Side-Chain Recognition Between a Minibinder and an Asterid PABC Domain

The binder covered a mostly helical surface on a PABC domain-containing protein from asterids, where small and hydrophobic residues lay among charged ones and beside a short loop. The binder, a 73-residue miniprotein, met this surface chiefly with its first and third helices. All structures and binding effects described here were predicted by computation, not measured.

Target sequence: MLGENLYPLVDELEHENAAKVTGMLLEMDQTEVLHLLESPDALKSKVSEAMEVLKNVQQQANSSSTTAQLGALSLKDTLVS

Starting binder sequence: SKMRIIRTFMEQARILRRRIGDPDDKEFNKAVDDGMKILLKAADKVSELELRLIKYMLLDRLQKIAEAKIANN

Here is the predicted structure of the unmutated complex.
Amino acid sequence: MLGENLYPLVDELEHENAAKVTGMLLEMDQTEVLHLLESPDALKSKVSEAMEVLKNVQQQANSSSTTAQLGALSLKDTLVS
Amino acid sequence: SKMRIIRTFMEQARILRRRIGDPDDKEFNKAVDDGMKILLKAADKVSELELRLIKYMLLDRLQKIAEAKIANN
Repeated sequence: MLGENLYPLVDELEHENAAKVTGMLLEMDQTEVLHLLESPDALKSKVSEAMEVLKNVQQQANSSSTTAQLGALSLKDTLVS
Repeated sequence: SKMRIIRTFMEQARILRRRIGDPDDKEFNKAVDDGMKILLKAADKVSELELRLIKYMLLDRLQKIAEAKIANN
């Protein structure tokens, strides 16, 4: 199972987020996952990309949980600009 | 797809279960079962993005449980 080989490599790069990042990478085509297992540089690049996506997704979730905070930030950014 | 989101949650849960080394750990297995129920109930009610957010929150919880079990020897 490709995920079993992938997880330790992702864990080495992003220990705190290893399960989330691996779960994201498993959504890719199997051929692409095999490439990541064979190329450390490709893996590092893809993990960095996944972390950026994860940060954006987490910010969206936090904003939904804190509606007042989201509204204030969005309005201030609009008015300042 | 939503089916791929659900499938990859279970795949990652199986990986974490093997890392714990105790396939019958009740706390971890309950968290997996509860997470699957949440994902399956949400699948028809939320967008694909919202389902991914739920998946990530559940995986974060599973990882924390698994790491506590591993660290506890």

Binder helix 1 ran across target E4, Y7, T22 and L26, while helix 3 followed the stretch from target H15 to E27 and reached target L54 and V57. Every substitution below was in the binder. Each candidate was made from and compared with the baseline, the best design up to that point, and its substitutions were carried forward only where stated.

(1) L53I/E67D altered helix 3, where L53 packed on target V57 and E67 hydrogen-bonded to target H15 while lying near the like-charged target D11. Relative to the starting baseline, the pair seemed to favor complex formation in the prediction, and both substitutions were kept. I53 still packed on V57, D67 only grazed H15, and binder I54 gained contact with target L70. The shorter acid may have eased repulsion from D11, although neither change was tested alone.

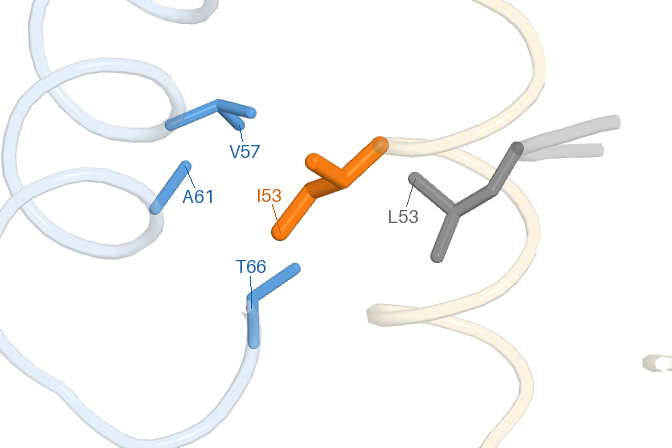
L53I beside target V57, A61 and T66, with the old side chain gray, the new one orange and target residues blue. In every panel, a dashed line is a polar contact in that particular model; the text goes by what most predictions agree on, which may be fewer bonds.

(2) Q12R/R52K replaced Q12 of helix 1, which packed on target Y7, A19 and T22, and R52 of helix 3, which formed a salt bridge with target E27. In this variant, the predicted association was far weaker than in the baseline. No reliable bound arrangement emerged. Lysine preserved the charge at 52, so the likelier difficulty was fitting a long, charged arginine against the largely nonpolar patch facing position 12.

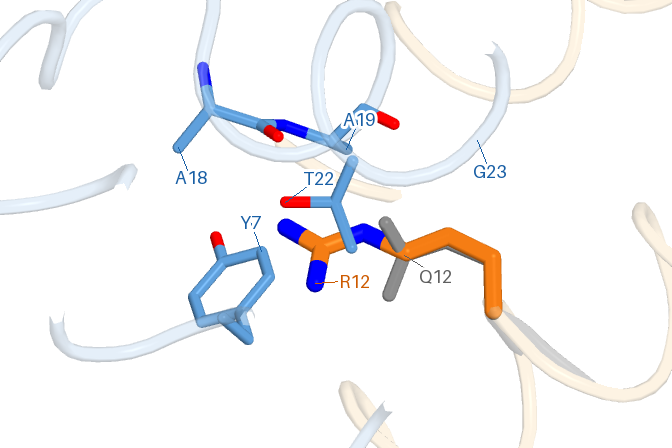
Q12R laid onto the earlier design's pose, near target Y7, A19, T22 and G23.

(3) R52K/K55F changed two helix 3 residues that formed salt bridges with target E27; K55 also hydrogen-bonded to the backbone of target G23. According to the model, the pair likely left complex formation about unaffected, and the baseline stood. K52 retained its bridge, F55 merely brushed G23 and E27, and several helix 1 contacts shifted. One bridge to E27 apparently sufficed here, and the tolerance of K52 cast further suspicion on Q12R in candidate 2.

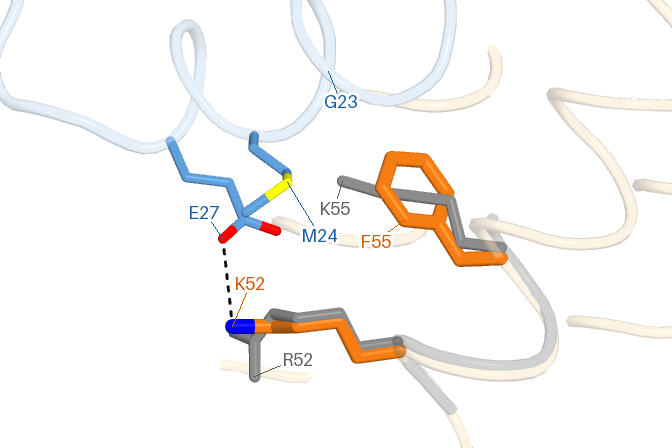
K55F and R52K beside target G23, M24 and E27.

(4) Q12E/V46N combined a change opposite target Y7, A19 and T22 with one in a binder loop, where V46 packed on target L73. As for this pair, the binder was predicted to end up binding far worse. The complex could not be modelled with confidence. Burying a carboxylate at 12 could have been costly, as could making a hydrophobic loop contact polar.

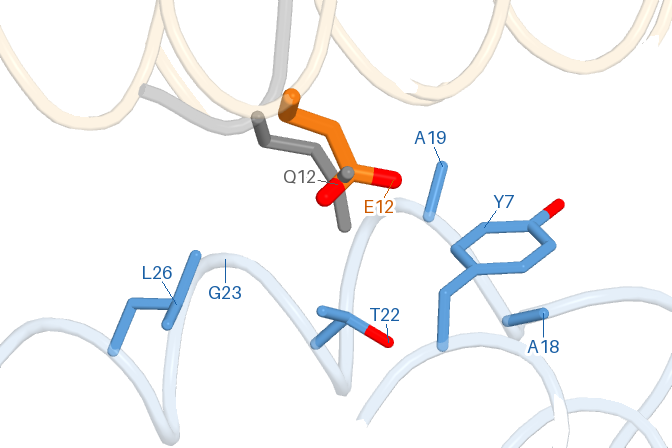
Q12E among target Y7, A19, T22, G23 and L26.

(5) R52Y/Y56F altered the R52 salt bridge to target E27 and the helix 3 tyrosine that packed on target K20, M24 and L54. Applied to the baseline, the substitutions strongly disfavored predicted binding. The binder had no well-defined placement. Tyrosine could not supply a positive charge at 52, and phenylalanine lacked the hydroxyl at 56; either loss might have mattered.

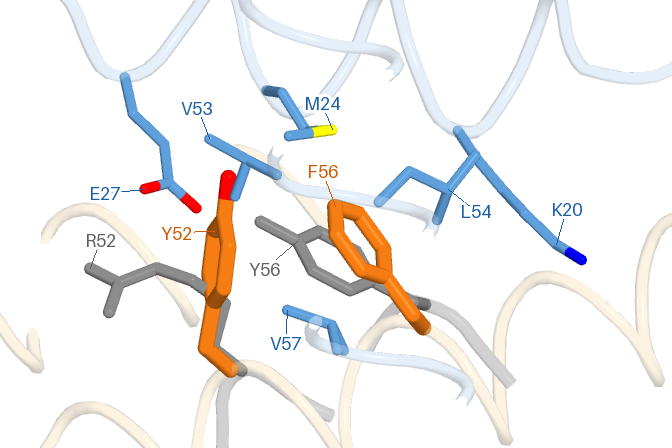
Y56F and R52Y with target K20, M24, E27, L54 and V57.

(6) I15K/L16M changed neighbors in helix 1: I15 lay against target G3, E4 and Y7, and L16 against Y7. Relative to the baseline, the pair made the computed interaction far weaker. No dependable pose was found. Although lysine might have paired with E4, it plausibly covered the Y7 ring less well than a branched hydrocarbon, and the share of L16M remained unknown.

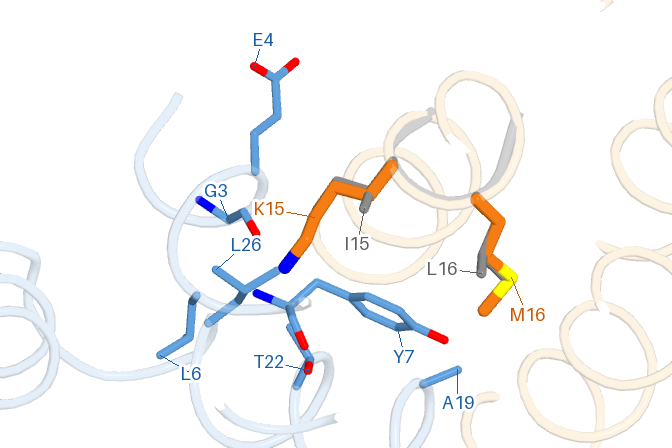
I15K and L16M superimposed on the earlier design's pose, near target G3, E4, Y7 and A19.

(7) R52H/Y56F again replaced the arginine paired with target E27 and the tyrosine resting on target K20, M24 and L54. Compared with the baseline, it seemed to disfavor modelled complex formation severely. The docking was left uncertain. Histidine, short and mostly neutral, was probably a poor partner for E27, but because candidates 5 and 7 shared Y56F, that substitution could equally have explained both results.

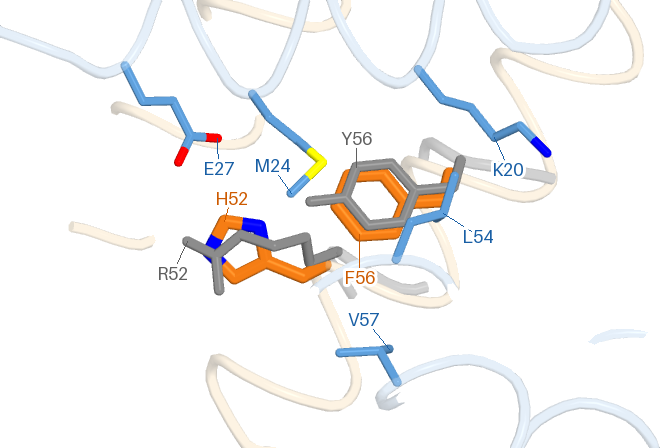
Y56F and R52H near target K20, M24, E27 and L54.

(8) E11T/D67E changed E11 of helix 1, which by then only skimmed target L26, and restored the original glutamate at 67, where aspartate grazed target H15. In this variant, the bond with the target was predicted to be much weaker than in the baseline. Yet T11 packed on L26, E67 regained its hydrogen bond to H15, and binder Q63 added one to the backbone of target E16. These contacts did not explain the loss, though renewed repulsion from target D11 or threonine's low helix propensity might have contributed.

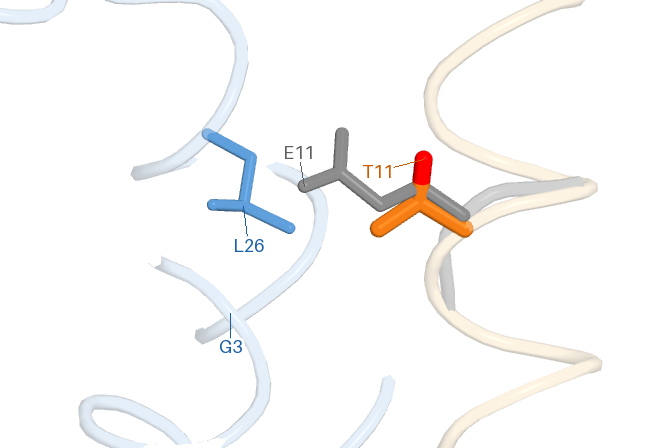
E11T next to target G3 and L26.

(9) R52K/Q63M altered a partner of target E27 together with Q63 of helix 3, which hydrogen-bonded to the backbone of target H15, A18 and A19 and packed on A19. By prediction, the pair likely disfavored complex formation to a large degree. No convincing complex was obtained. Since K52 had been tolerated in candidate 3, the more probable cause was methionine, which could not reproduce the amide's hydrogen bonds.

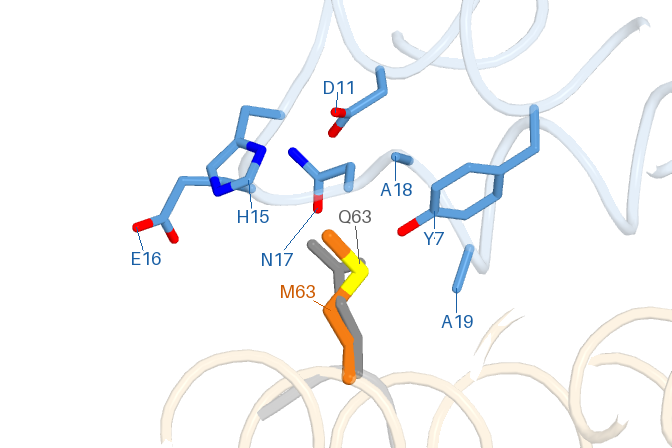
Q63M facing target H15, E16, N17, A18 and A19.

(10) K55Q/L59Y replaced the lysine that engaged target G23 and E27 and the helix 3 leucine that packed on target A19 and K20. With these substitutions, the binder ended up binding far worse in the model. Its position on the target was unresolved. Candidate 3 had lost the charge at 55 without evident harm, which suggested that tyrosine was too bulky at 59.

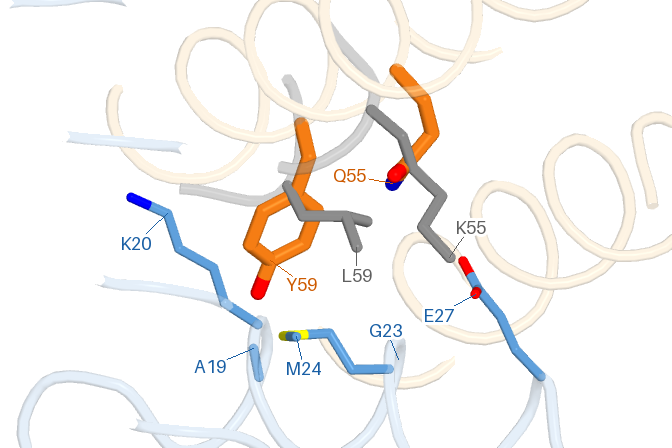
L59Y and K55Q beside target A19, K20, G23 and E27.

(11) R4I/Q63L exchanged two polar residues for hydrocarbons. R4 of helix 1 packed on target E27 and hydrogen-bonded to its backbone, while Q63 bonded to the backbone of target H15, A18 and A19. Applied to the baseline, the pair heavily disfavored computed binding. No trustworthy pose resulted. Neither new side chain could form hydrogen bonds, so anchors at both ends of the site were presumably lost.

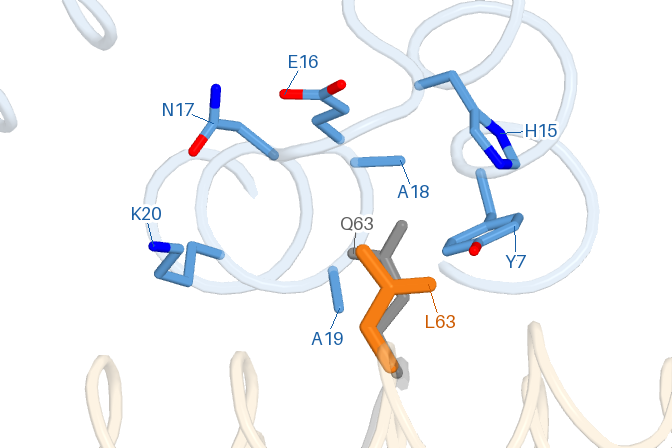
Q63L near target H15, E16, A18 and A19.

(12) L16W/I38Y introduced aromatic rings where L16 packed on target Y7 and where I38, in helix 2, packed on target L75 and T78 near the C-terminus. Relative to the baseline, this made the predicted interaction much weaker. The model settled on no clear binding mode. The larger rings may have crowded the interface or disturbed the packing of the binder's own helices.

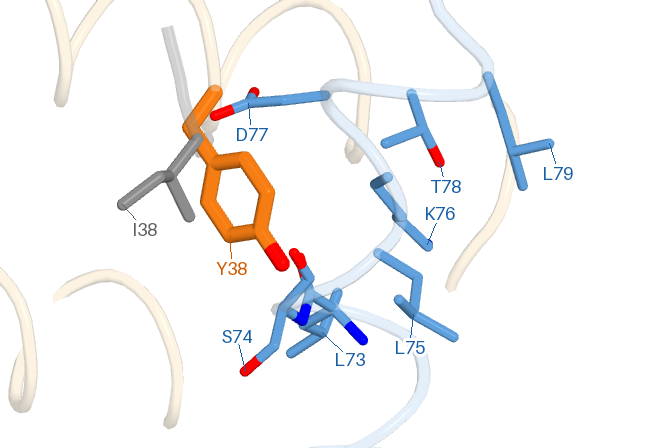
I38Y beside target L73, L75, T78 and L79.

(13) Q12I/K55R changed the glutamine against target Y7, A19 and T22 and the lysine that engaged target G23 and E27. Against the baseline, the pair seemed to favor predicted complex formation greatly, and it became the new baseline. I12 packed on A19, T22 and G23. R55 kept the E27 salt bridge without the G23 hydrogen bond, and binder I54 lost contact with target L70. A branched hydrocarbon plausibly suited the small residues opposite position 12 better than an amide did, although arginine may have shared the credit.

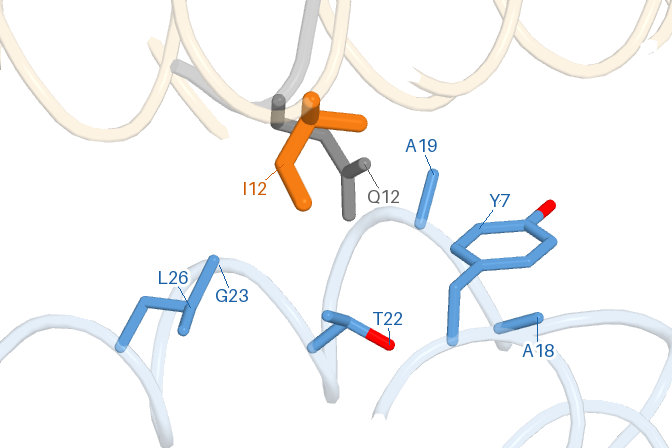
Q12I among target Y7, A19, T22 and G23.

(14) I12H/L59D replaced two hydrophobic residues flanking target A19; I12 also touched target T22 and G23, and L59 target K20. In this variant, the computed association was far weaker than in the baseline. No credible bound structure was produced. Aspartate might have attracted K20, but both substitutions probably put polar groups where nonpolar packing was preferred.

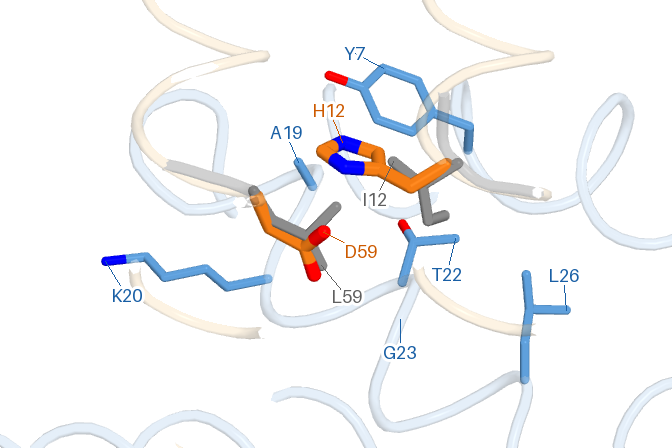
I12H and L59D overlaid on the earlier design's pose, near target A19, K20, T22 and G23.

(15) E11R/L16M altered the glutamate in marginal contact with target L26 and the leucine on target Y7. The prediction was that this likely disfavored complex formation. R11 packed on L26, M16 reached both Y7 and target A19, and binder T8 shifted from L26 to target G23. The added contacts did not account for the decline; charge reversal or the flexibility of the longer side chains may have carried a cost.

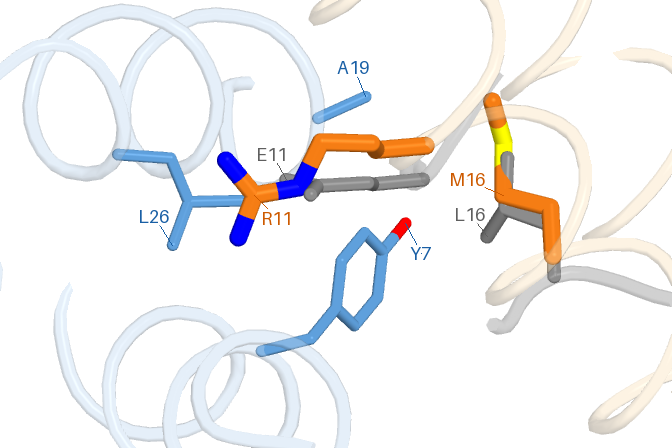
L16M and E11R with target Y7, A19 and L26.

(16) I12V/M57P shortened the isoleucine on target A19, T22 and G23 and replaced M57 of helix 3, which had no steady target contact. As for this pair, the binder was expected to end up binding better, and both substitutions were carried forward. V12 packed on A19 and T22, binder T8 gained contact with G23, and P57 made no lasting target contact. Binder D60 lost its salt bridge with target K20. Valine may have fitted more closely, or proline, which usually bends a helix, may have adjusted helix 3; the contacts did not settle the cause.

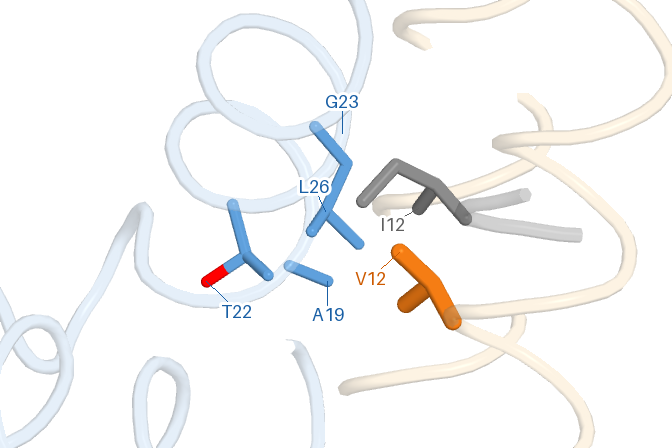
I12V opposite target A19, T22, G23 and L26.

(17) V12F/R55K enlarged the residue on target A19 and T22 and returned lysine to position 55, where arginine paired with target E27. Applied to the baseline, the pair sharply disfavored modelled binding. The binder could not be placed reliably. Lysine had been compatible with a bound pose in earlier baselines, so the phenyl ring, probably too large for its site, was the stronger suspect.

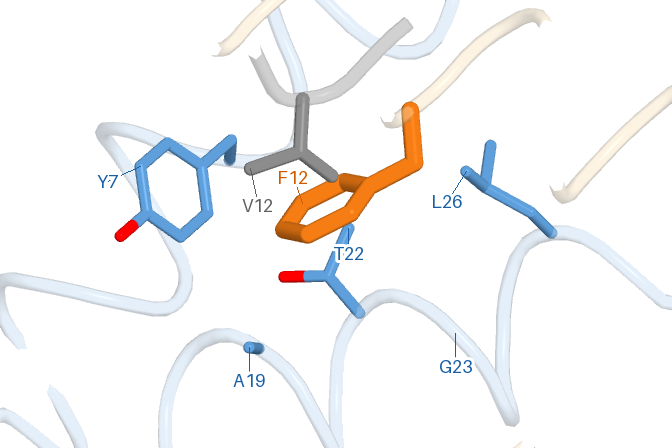
V12F near target Y7, A19, T22 and G23.

(18) E11I/R18P changed two helix 1 residues: E11 lightly touched target M1 and L26, and R18 packed on target E4 and formed a salt bridge with it. Relative to the baseline, the pair made the predicted interaction weaker. I11 packed on L26, but P18 had no steady target contact. Binder V12 lost target T22, while binder D60 regained its bridge to target K20. Losing the E4 pairing, perhaps with distortion of helix 1 by proline, was a reasonable explanation.

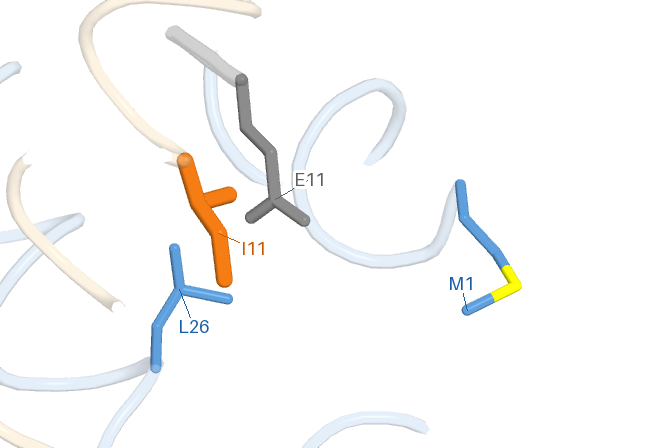
E11I beside target M1 and L26.

The best design overall was candidate 16, which carried Q12V/L53I/K55R/M57P/E67D relative to the start. It was predicted to bind far better than the starting design, with a confidently modelled interface.

Final binder sequence: SKMRIIRTFMEVARILRRRIGDPDDKEFNKAVDDGMKILLKAADKVSELELRIIRYPLLDRLQKIADAKIANN

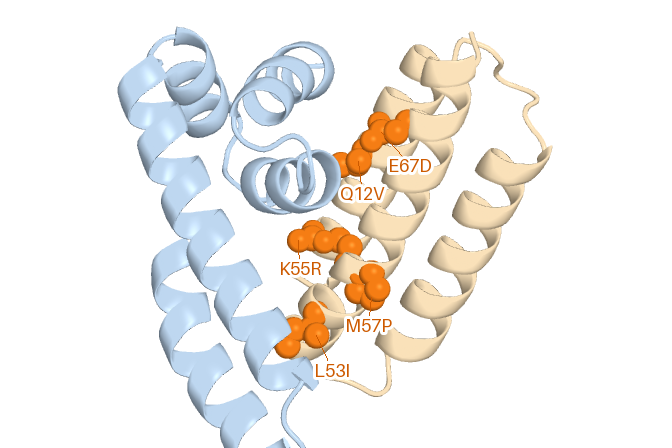
The whole final complex, with the target pale blue, the binder pale orange and the side chains that differ from the start shown as orange spheres.

The predictions favored a compact hydrophobic center ringed by polar anchors, although paired substitutions left each individual preference an inference. At binder position 12, valine or isoleucine suited target A19 and T22. Aliphatic I15 and L16 covered target Y7, L59 lay on target A19 and K20, and T8 fitted against target G23, L26 and E27. Binder Y56 spread across target K20, M24, L54 and V57.

Around this center, the favored design answered the target's acids with arginines: R4 paired with target D29, R18 with E4, R19 with D11, and R52 and R55 with E27. An amide at binder 63 supplied hydrogen bonds to the target backbone at H15, A18 and A19, and the shorter acid at 67 accompanied better predictions.

The models argued against charged or aromatic side chains at binder 12, bulk or charge at 59, lysine at 15, nonpolar replacements at 4 and 63, proline at 18, and removing the charge at 52 together with the hydroxyl at 56. Extra packing on target L26 from binder position 11 never came with better predicted binding, so the predictions favored retaining E11.